Biochemist: The target is the omega subunit of DNA-directed RNA polymerase from Campylobacterales: MNRLEITLSKALPFVGGDIYLLAIIVAKRAEQIANGDEPMVSENEIKDYKPADIALLELSKGLLEYDVA

The starting nanobody, numbered sequentially, is: QVQLQESGGGSVQAGGSLRLSCVASGSIRSFEPMDWYRQAPGKQRELVAGISDDGTPQYGDFVKGRFTISRDNAKNTVYLQMDSLKPEDTAVYYCAALQQISPRKFILYWGHGTQVTVSS

The two are predicted to dock like this:
């Protein structure tokens, strides 16, 4: 299992297993990072990562919050 | 606070068409992602169609070109045109909106749902 698959498996529980919601959240956070927002993980951990991979990692670490109103 | 209201559901014979509408009100921006989901009894909720803030649509695999999502940002409304309806499309259809309220926090809002019934 590659690094991305492991990160995805850790991130998916935060959205209750809903892969579509995961994709939306990752895309919105990735856009912020691409526009210059500072990642919430260290540069050493995300060397050569694309913004979407950084966002997925943040979610897998519980650094993003998701609630249902 | 965001509120979503679905309309346009009803009963139709197989092969028929329906057009669903979802109006968003409250504190949501007019171009936040808005989507349609459906849930049949005893099944998991599944994505029908989503439309991003730039207007790019995406569809669940079962749609196979039968449904079209669109939005009118001036009215904060998303539409789902459903053609060639089949009995397996029978479900409650829900509108959903995902709002990002801070760099780290997202809130998912659900509408109350509208029933679609397709008889053979």
């Amino acid at each position: 299992m590659n690094r991305l698959e492991i990160t995805l498996s850790k991130a998916l529980p935060f959205v209750g297993g809903d892969i579509y919601l995961l994709a939306i959240i990752v895309a919105k956070r990735a856009e912020q990072i691409a526009n210059g927002d500072e990642p919430m993980v260290s540069e050493n951990e995300i060397k050569d990562y694309k913004p979407a991979d950084i966002a997925l990692l943040e979610l897998s670490k519980g650094l993003l919050e998701y609630d249902v109103a | 606070q965001v509120q979503l209201q679905e309309s346009g559901g009803g009963s139709v014979q197989a092969g028929g068409s329906l057009r669903l509408s979802c109006v968003a009100s409250g504190s949501i921006r007019s171009f936040e992602p808005m989507d349609w989901y459906r849930q049949a009894p005893g099944k998991q909720r599944e994505l029908v169609a989503g439309i991003s803030d730039d207007g790019t649509p995406q569809y669940g695999d079962f749609v196979k070109g039968r449904f079209t999502i669109s939005r009118d940002n001036a009215k904060n409304t998303v539409y789902l045109q459903m053609d060639s309806l089949k009995p397996e499309d029978t479900a409650v259809y829900y509108c959903a909106a995902l709002q990002q309220i801070s760099p780290r926090k997202f809130i998912l809002y659900w509408g109350h749902g509208t029933q679609v019934t397709v008889s053979s």

Where do they meet?

Structural biologist: The binder's CDR3 pairs backbone to backbone with target Glu65, Asp67 and Ala69, laying side chains against the target's helical Leu21, Ile24, Ile25 and Lys28. Framework residues cover target Tyr20. All structures and outcomes here are predictions, with no measurements behind them.

Biochemist: What does Ser52Thr do in CDR2?

Structural biologist: Ser52 has no lasting target contact. The design outperforms the start in silico and becomes the parent sequence. Thr52 makes no lasting contact either. Binder Pro33 and Tyr37 gain contacts with target Tyr20 and Asp18 while others lapse, so the benefit is presumably indirect.

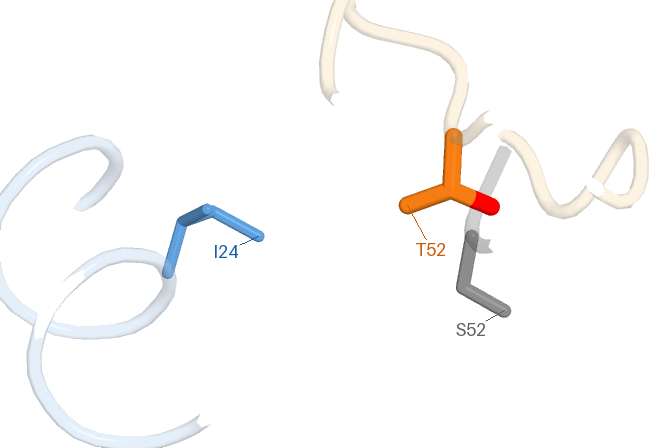
Ser52Thr near target Ile24, with the old side chain gray, the new orange and target residues blue. Here and below, any dashes link polar atoms that lie close in one sampled model; the discussion ignores those that don't recur across predictions.

Biochemist: And Leu98Met + Leu108Val in CDR3?

Structural biologist: Both leucines touch target Tyr66; Leu108 also meets target Leu21 and pairs with the strand. The design scores far below the parent sequence, with no reliable docking. Valine may be too short, but either replacement could be responsible.

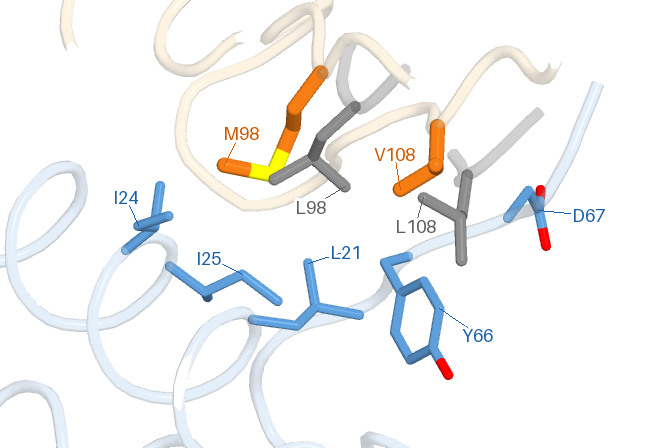
Leu98Met + Leu108Val beside target Leu21, Ile24, Ile25 and Tyr66.

Biochemist: What about Leu108Pro + Tyr109Lys?

Structural biologist: Leu108 makes backbone hydrogen bonds to target Asp67 and Ala69, and Tyr109 rests on the latter. The modelled interface deteriorates sharply, leaving no trustworthy arrangement. Proline lacks the amide hydrogen used in strand pairing, a plausible cause, though lysine may contribute.

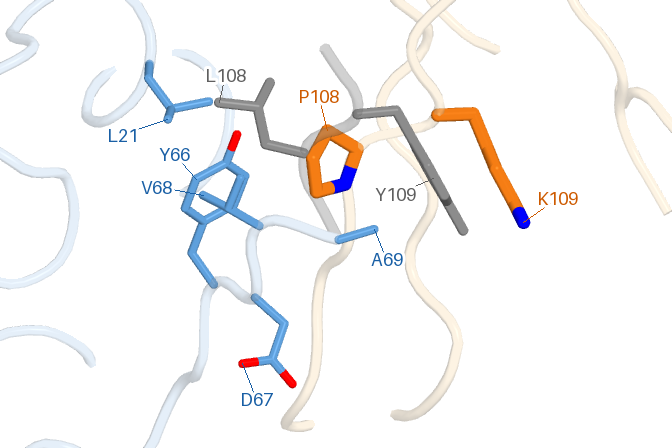
Leu108Pro + Tyr109Lys beside target Leu21, Asp67 and Ala69.

Biochemist: How does Phe106Leu fare?

Structural biologist: Phe106 pairs with the strand and sets its ring against target Ile25 and Lys28. The design is predicted to bind far worse and cannot be placed confidently. Leucine keeps the hydrophobicity, so the ring's size and shape probably matter.

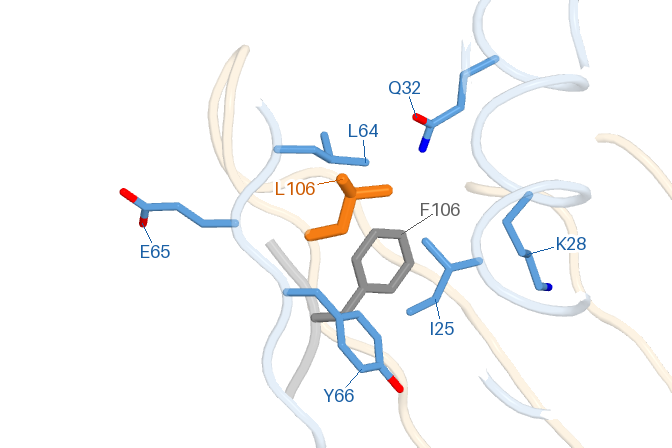
Phe106Leu beside target Ile25 and Lys28.

Biochemist: And Gln100Glu + Tyr109Trp?

Structural biologist: Gln100 grazes target Lys28 and Gln32; Tyr109 lies on target Ala69. This scores level with the parent sequence, which stays. Glu100 hydrogen-bonds to target Gln32 and Trp109 keeps the packing, but salt bridges to target Lys28 and Asp67 disappear, perhaps cancelling any gain.

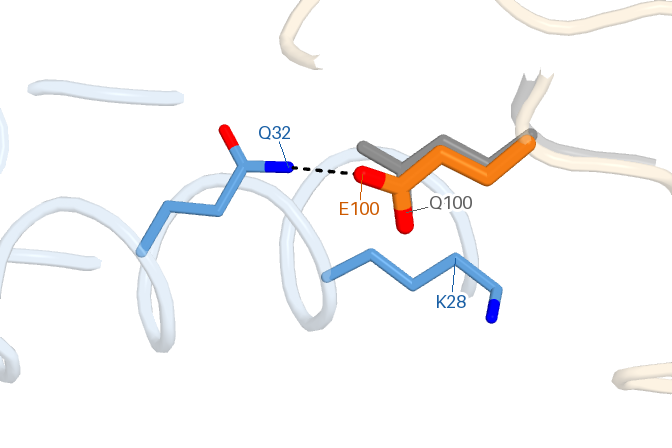
Gln100Glu beside target Lys28 and Gln32.

Biochemist: What happens with Phe106Leu + Ile107Val?

Structural biologist: Phe106 leans on the target helix, and Ile107 on target Ala69. The design underperforms badly in silico, without a dependable binding mode. Phe106Leu does that alone, so this says little about valine.

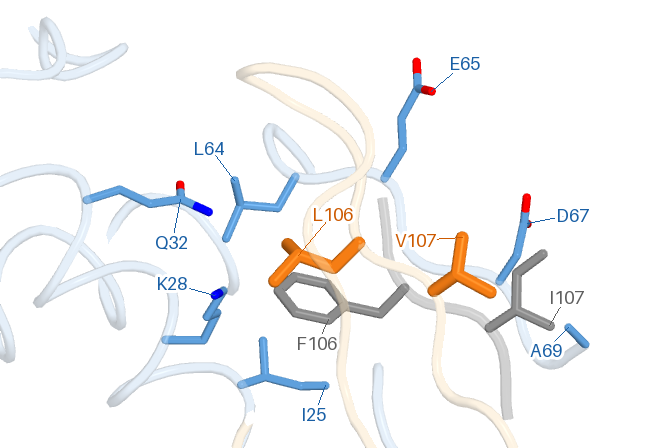
Phe106Leu + Ile107Val beside target Ile25, Lys28 and Ala69.

Biochemist: And Pro33Glu in CDR1?

Structural biologist: Pro33 sits against target Tyr20 and Ile24. Predicted binding is about unchanged, and the replacement is dropped. Glu33 retains that packing and hydrogen-bonds to the tyrosine, but binder Asp35 loses its own bond there, and binder Glu32 its bridge to target Lys28. It looks like an even trade.

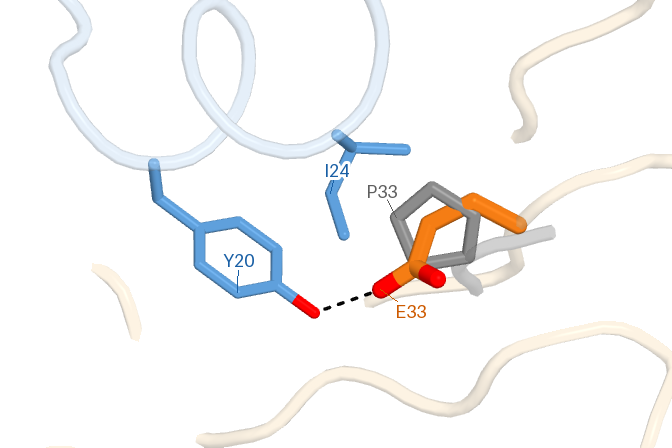
Pro33Glu beside target Tyr20 and Ile24.

Biochemist: What does Ile107Trp do?

Structural biologist: Ile107 touches target Ala69 from within the paired stretch of CDR3. The design scores far below the parent sequence, and no credible complex emerges. The bulky indole may not fit beside the target strand.

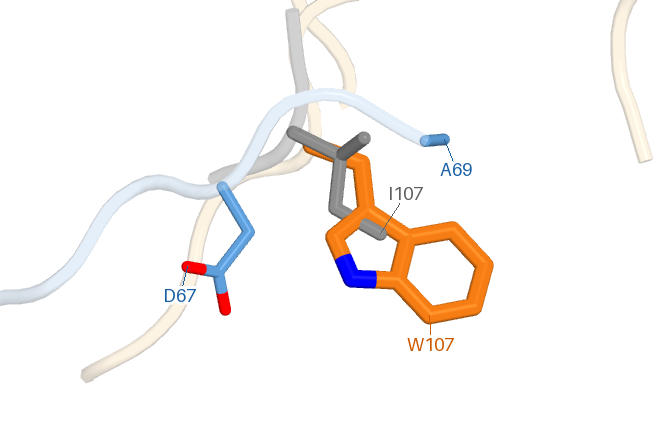
Ile107Trp beside target Asp67 and Ala69.

Biochemist: And Pro33Ser + Ile107Val?

Structural biologist: Pro33 contacts target Tyr20 and Ile24, and Ile107 target Ala69. The modelled interface improves greatly, making this the parent sequence. Ser33 only brushes those partners, while Val107 keeps its contact. Binder Asp53 gains a salt bridge to target Lys28, and Leu98 reaches target Ile24. Smaller side chains may let the loops settle better, though neither replacement can be credited alone.

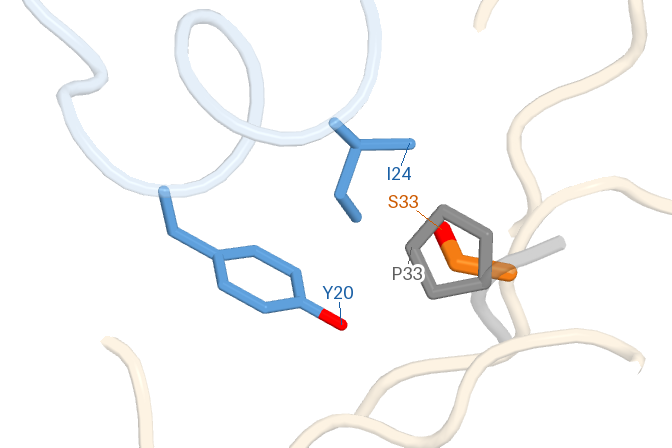
Pro33Ser beside target Tyr20 and Ile24.

Biochemist: What about Arg104Gly in CDR3?

Structural biologist: Arg104 touches target Met40 and pairs with target Glu65, but lies near the target's similarly charged Arg29. The design ties in silico and is not kept. Gly104 preserves the backbone bond; relief from repulsion may offset the lost packing.

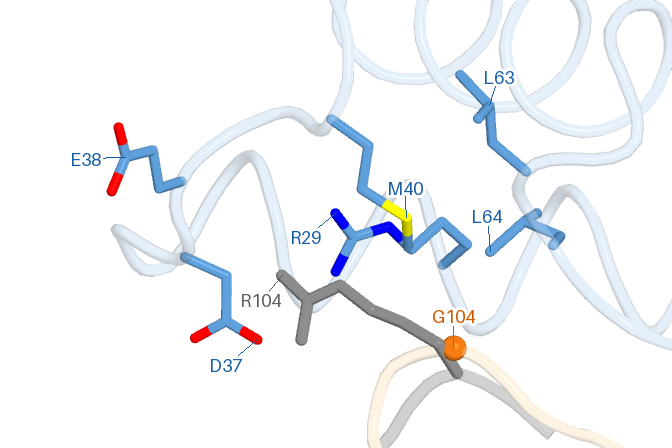
Arg104Gly beside target Arg29 and Met40.

Biochemist: And its neighbour, with Lys105Arg?

Structural biologist: Lys105 lies along target Glu65 and forms a salt bridge with target Asp67. Predicted binding holds steady, so the parent sequence stands. Arg105 bridges both acids, suggesting that either positive side chain suffices.

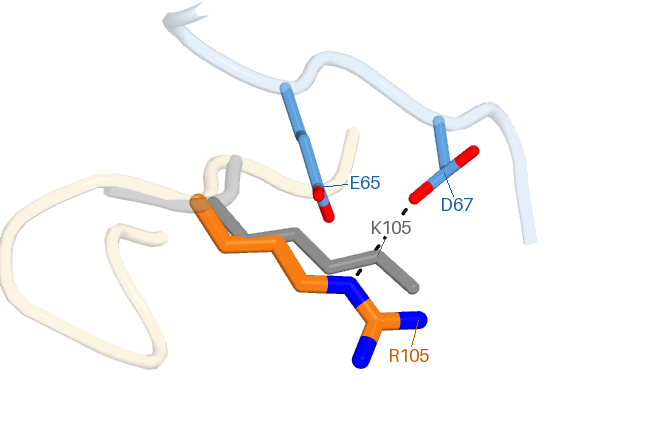
Lys105Arg beside target Glu65 and Asp67.

Biochemist: How does Gln100Ala + Arg104Gly fare?

Structural biologist: Gln100 skims target Gln32, while Arg104 sits by target Met40 and Arg29. The design scores above the parent sequence and replaces it. Ala100 nestles against target Lys28, and the Gly104 backbone bonds to target Gln32. Binder Leu98 and Pro103 gain packing on target Ile25 and Asp37, Lys105 switches its bridge to target Glu65, and binder Asp53 loses its bridge. Since glycine alone is neutral, alanine probably helps the loop fit closer, perhaps needing glycine to do so.

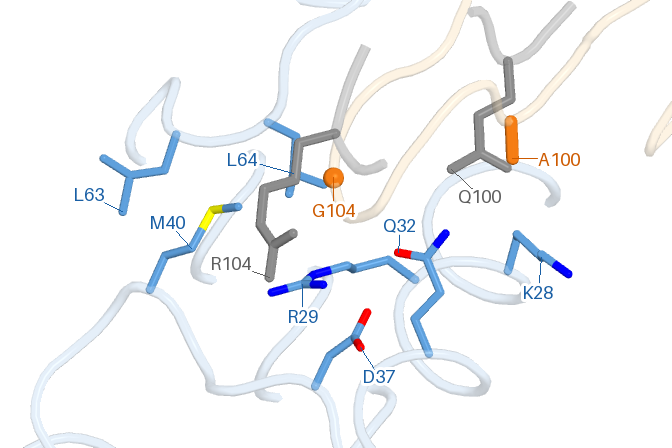
Gln100Ala + Arg104Gly beside target Lys28, Arg29, Gln32 and Asp37.

Biochemist: And Gly50Tyr + Pro103Ser?

Structural biologist: Gly50 in CDR2 hardly reaches target Tyr20; Pro103 rests on target Asp37. The design is predicted to bind worse. Tyr50 contacts target Tyr20 and Ile24, and Ser103 hydrogen-bonds to target Arg29 and Asp37, but binder Asp35 and Gln58 let go of target Tyr20. The new ring may displace them, or losing proline may loosen CDR3.

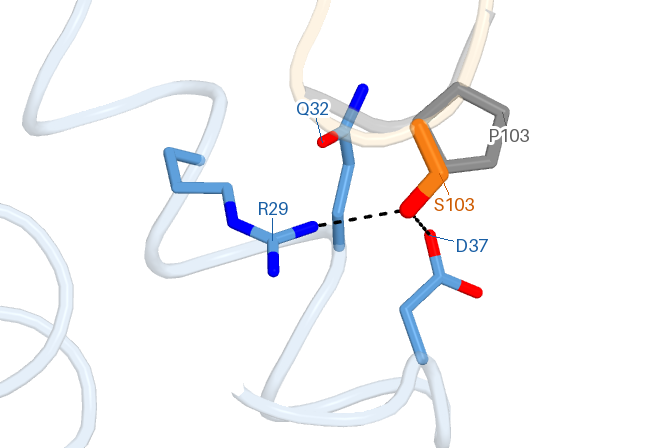
Pro103Ser beside target Arg29, Gln32 and Asp37.

Biochemist: What about Leu98Ile + Phe106Thr?

Structural biologist: Leu98 covers target Ile24 and Ile25, and Phe106 target Ile25, Lys28 and Arg29. The modelled interface deteriorates severely. Ile98 holds only target Ile24, and Thr106 retains just the backbone bonds. Strand pairing apparently cannot make up for lost helix packing.

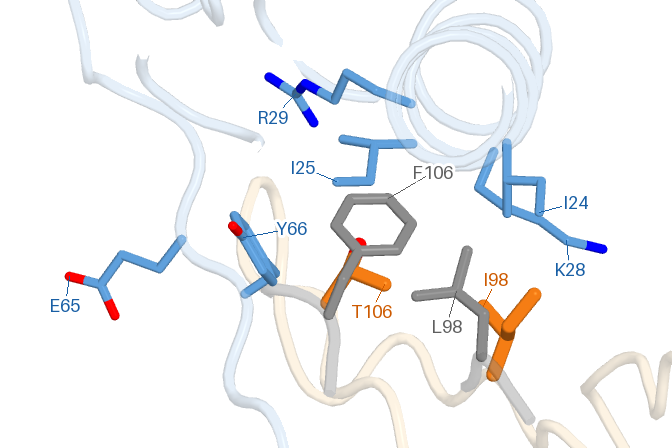
Leu98Ile + Phe106Thr beside target Ile24, Ile25, Lys28 and Arg29.

Biochemist: And Ser33Ala + Phe106Tyr?

Structural biologist: Ser33 lightly touches target Tyr20 and Ile24; Phe106 lies against the helix. The design underperforms by a wide margin in silico. Ala33 makes similarly faint contact. Tyr106 keeps target Ile25 and bonds to target Gln32, but leaves target Lys28 and Arg29, while binder Pro103 and Gly104 lose contacts. The hydroxyl probably shifts the ring, although its effect is not isolated.

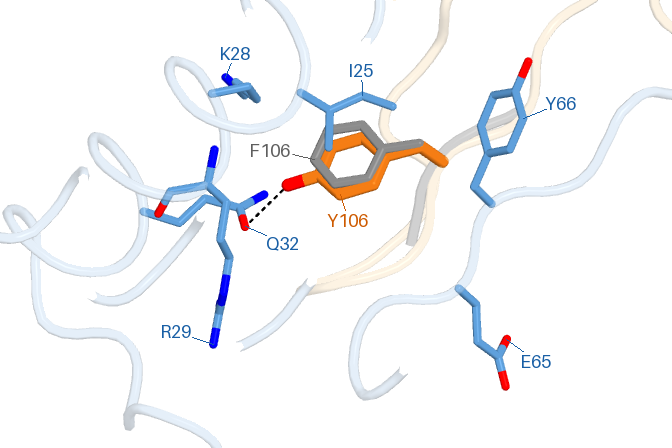
Phe106Tyr beside target Ile25, Lys28, Arg29 and Gln32.

Biochemist: What does Arg29Lys + Ser102Arg do?

Structural biologist: The binder's Arg29, in CDR1, has no stable partner on the target, and Ser102 just grazes target Gln32. The design scores alongside the parent sequence, which stays. Lys29 remains unengaged. Arg102 bridges to target Glu65 as Lys105 loses that bridge, apparently a simple exchange.

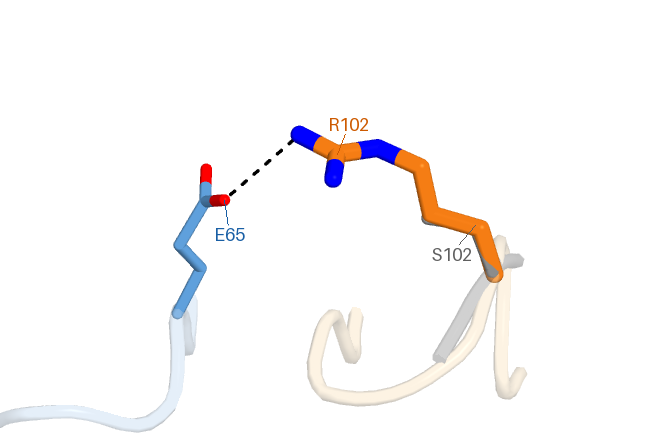
Ser102Arg beside target Glu65.

Biochemist: And Ala100Thr + Phe106Val?

Structural biologist: Both original residues touch target Lys28, with Phe106 also on target Ile25 and Arg29. The design is predicted to bind much worse. Thr100 hydrogen-bonds to target Gln32, but Val106 keeps only its backbone pairing. The missing ring is again the likelier cause.

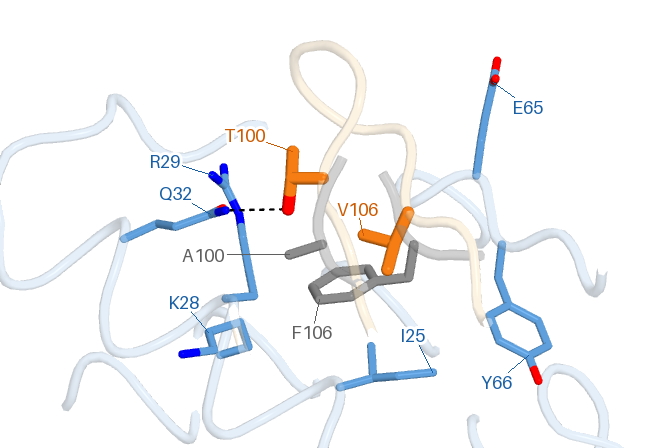
Ala100Thr + Phe106Val beside target Ile25, Lys28 and Gln32.

Biochemist: What about Asp35Phe + Val107His?

Structural biologist: Asp35 in CDR1 hydrogen-bonds to target Tyr20, and Val107 touches target Ala69. This scores far below the parent sequence. Phe35 meets target Tyr20 and Ile24 without that bond, and His107 meets target Asp67 and Ala69. Binder Leu98, Ala100 and Leu108 lose helix contacts, suggesting that bulk at either position pushes CDR3 away.

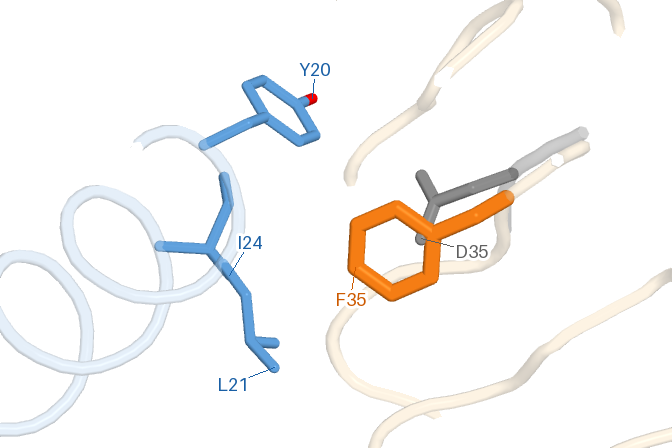
Asp35Phe beside target Tyr20, Leu21 and Ile24.

Biochemist: Which design comes out best overall?

Structural biologist: Pro33Ser + Ser52Thr + Gln100Ala + Arg104Gly + Ile107Val, predicted to bind far better than the start: QVQLQESGGGSVQAGGSLRLSCVASGSIRSFESMDWYRQAPGKQRELVAGITDDGTPQYGDFVKGRFTISRDNAKNTVYLQMDSLKPEDTAVYYCAALQAISPGKFVLYWGHGTQVTVSS

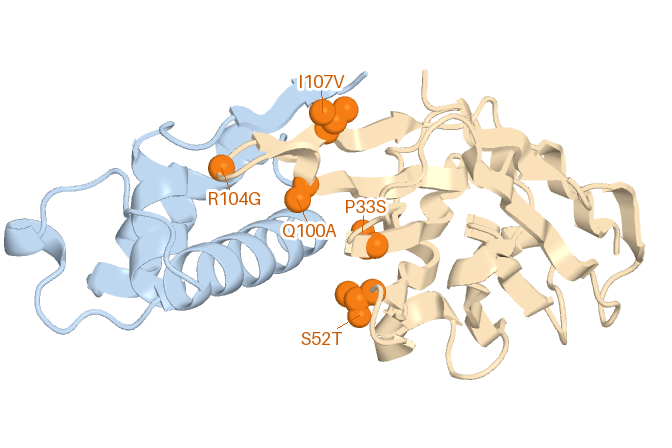
The final complex, target pale blue and binder pale orange, with side chains that differ from the start as orange spheres.

Biochemist: What does this target want from a binder?

Structural biologist: The predictions favor a CDR3 whose positions 104, 106 and 108 pair with the target strand while Leu98, Phe106 and Leu108 cover the helix. They favor small residues at 100 and 104 together, a compact hydrophobic one at 107, serine at 33 when paired with Val107, and threonine at 52. Lysine or arginine at 105 suits the acidic strand, and binder Asp35 offers target Tyr20 a hydrogen bond.

They argue against replacing Phe106, even with tyrosine, adding bulk at 107 and, less certainly, altering Leu108 or crowding target Tyr20. New polar contacts that merely displace existing ones bring no predicted gain.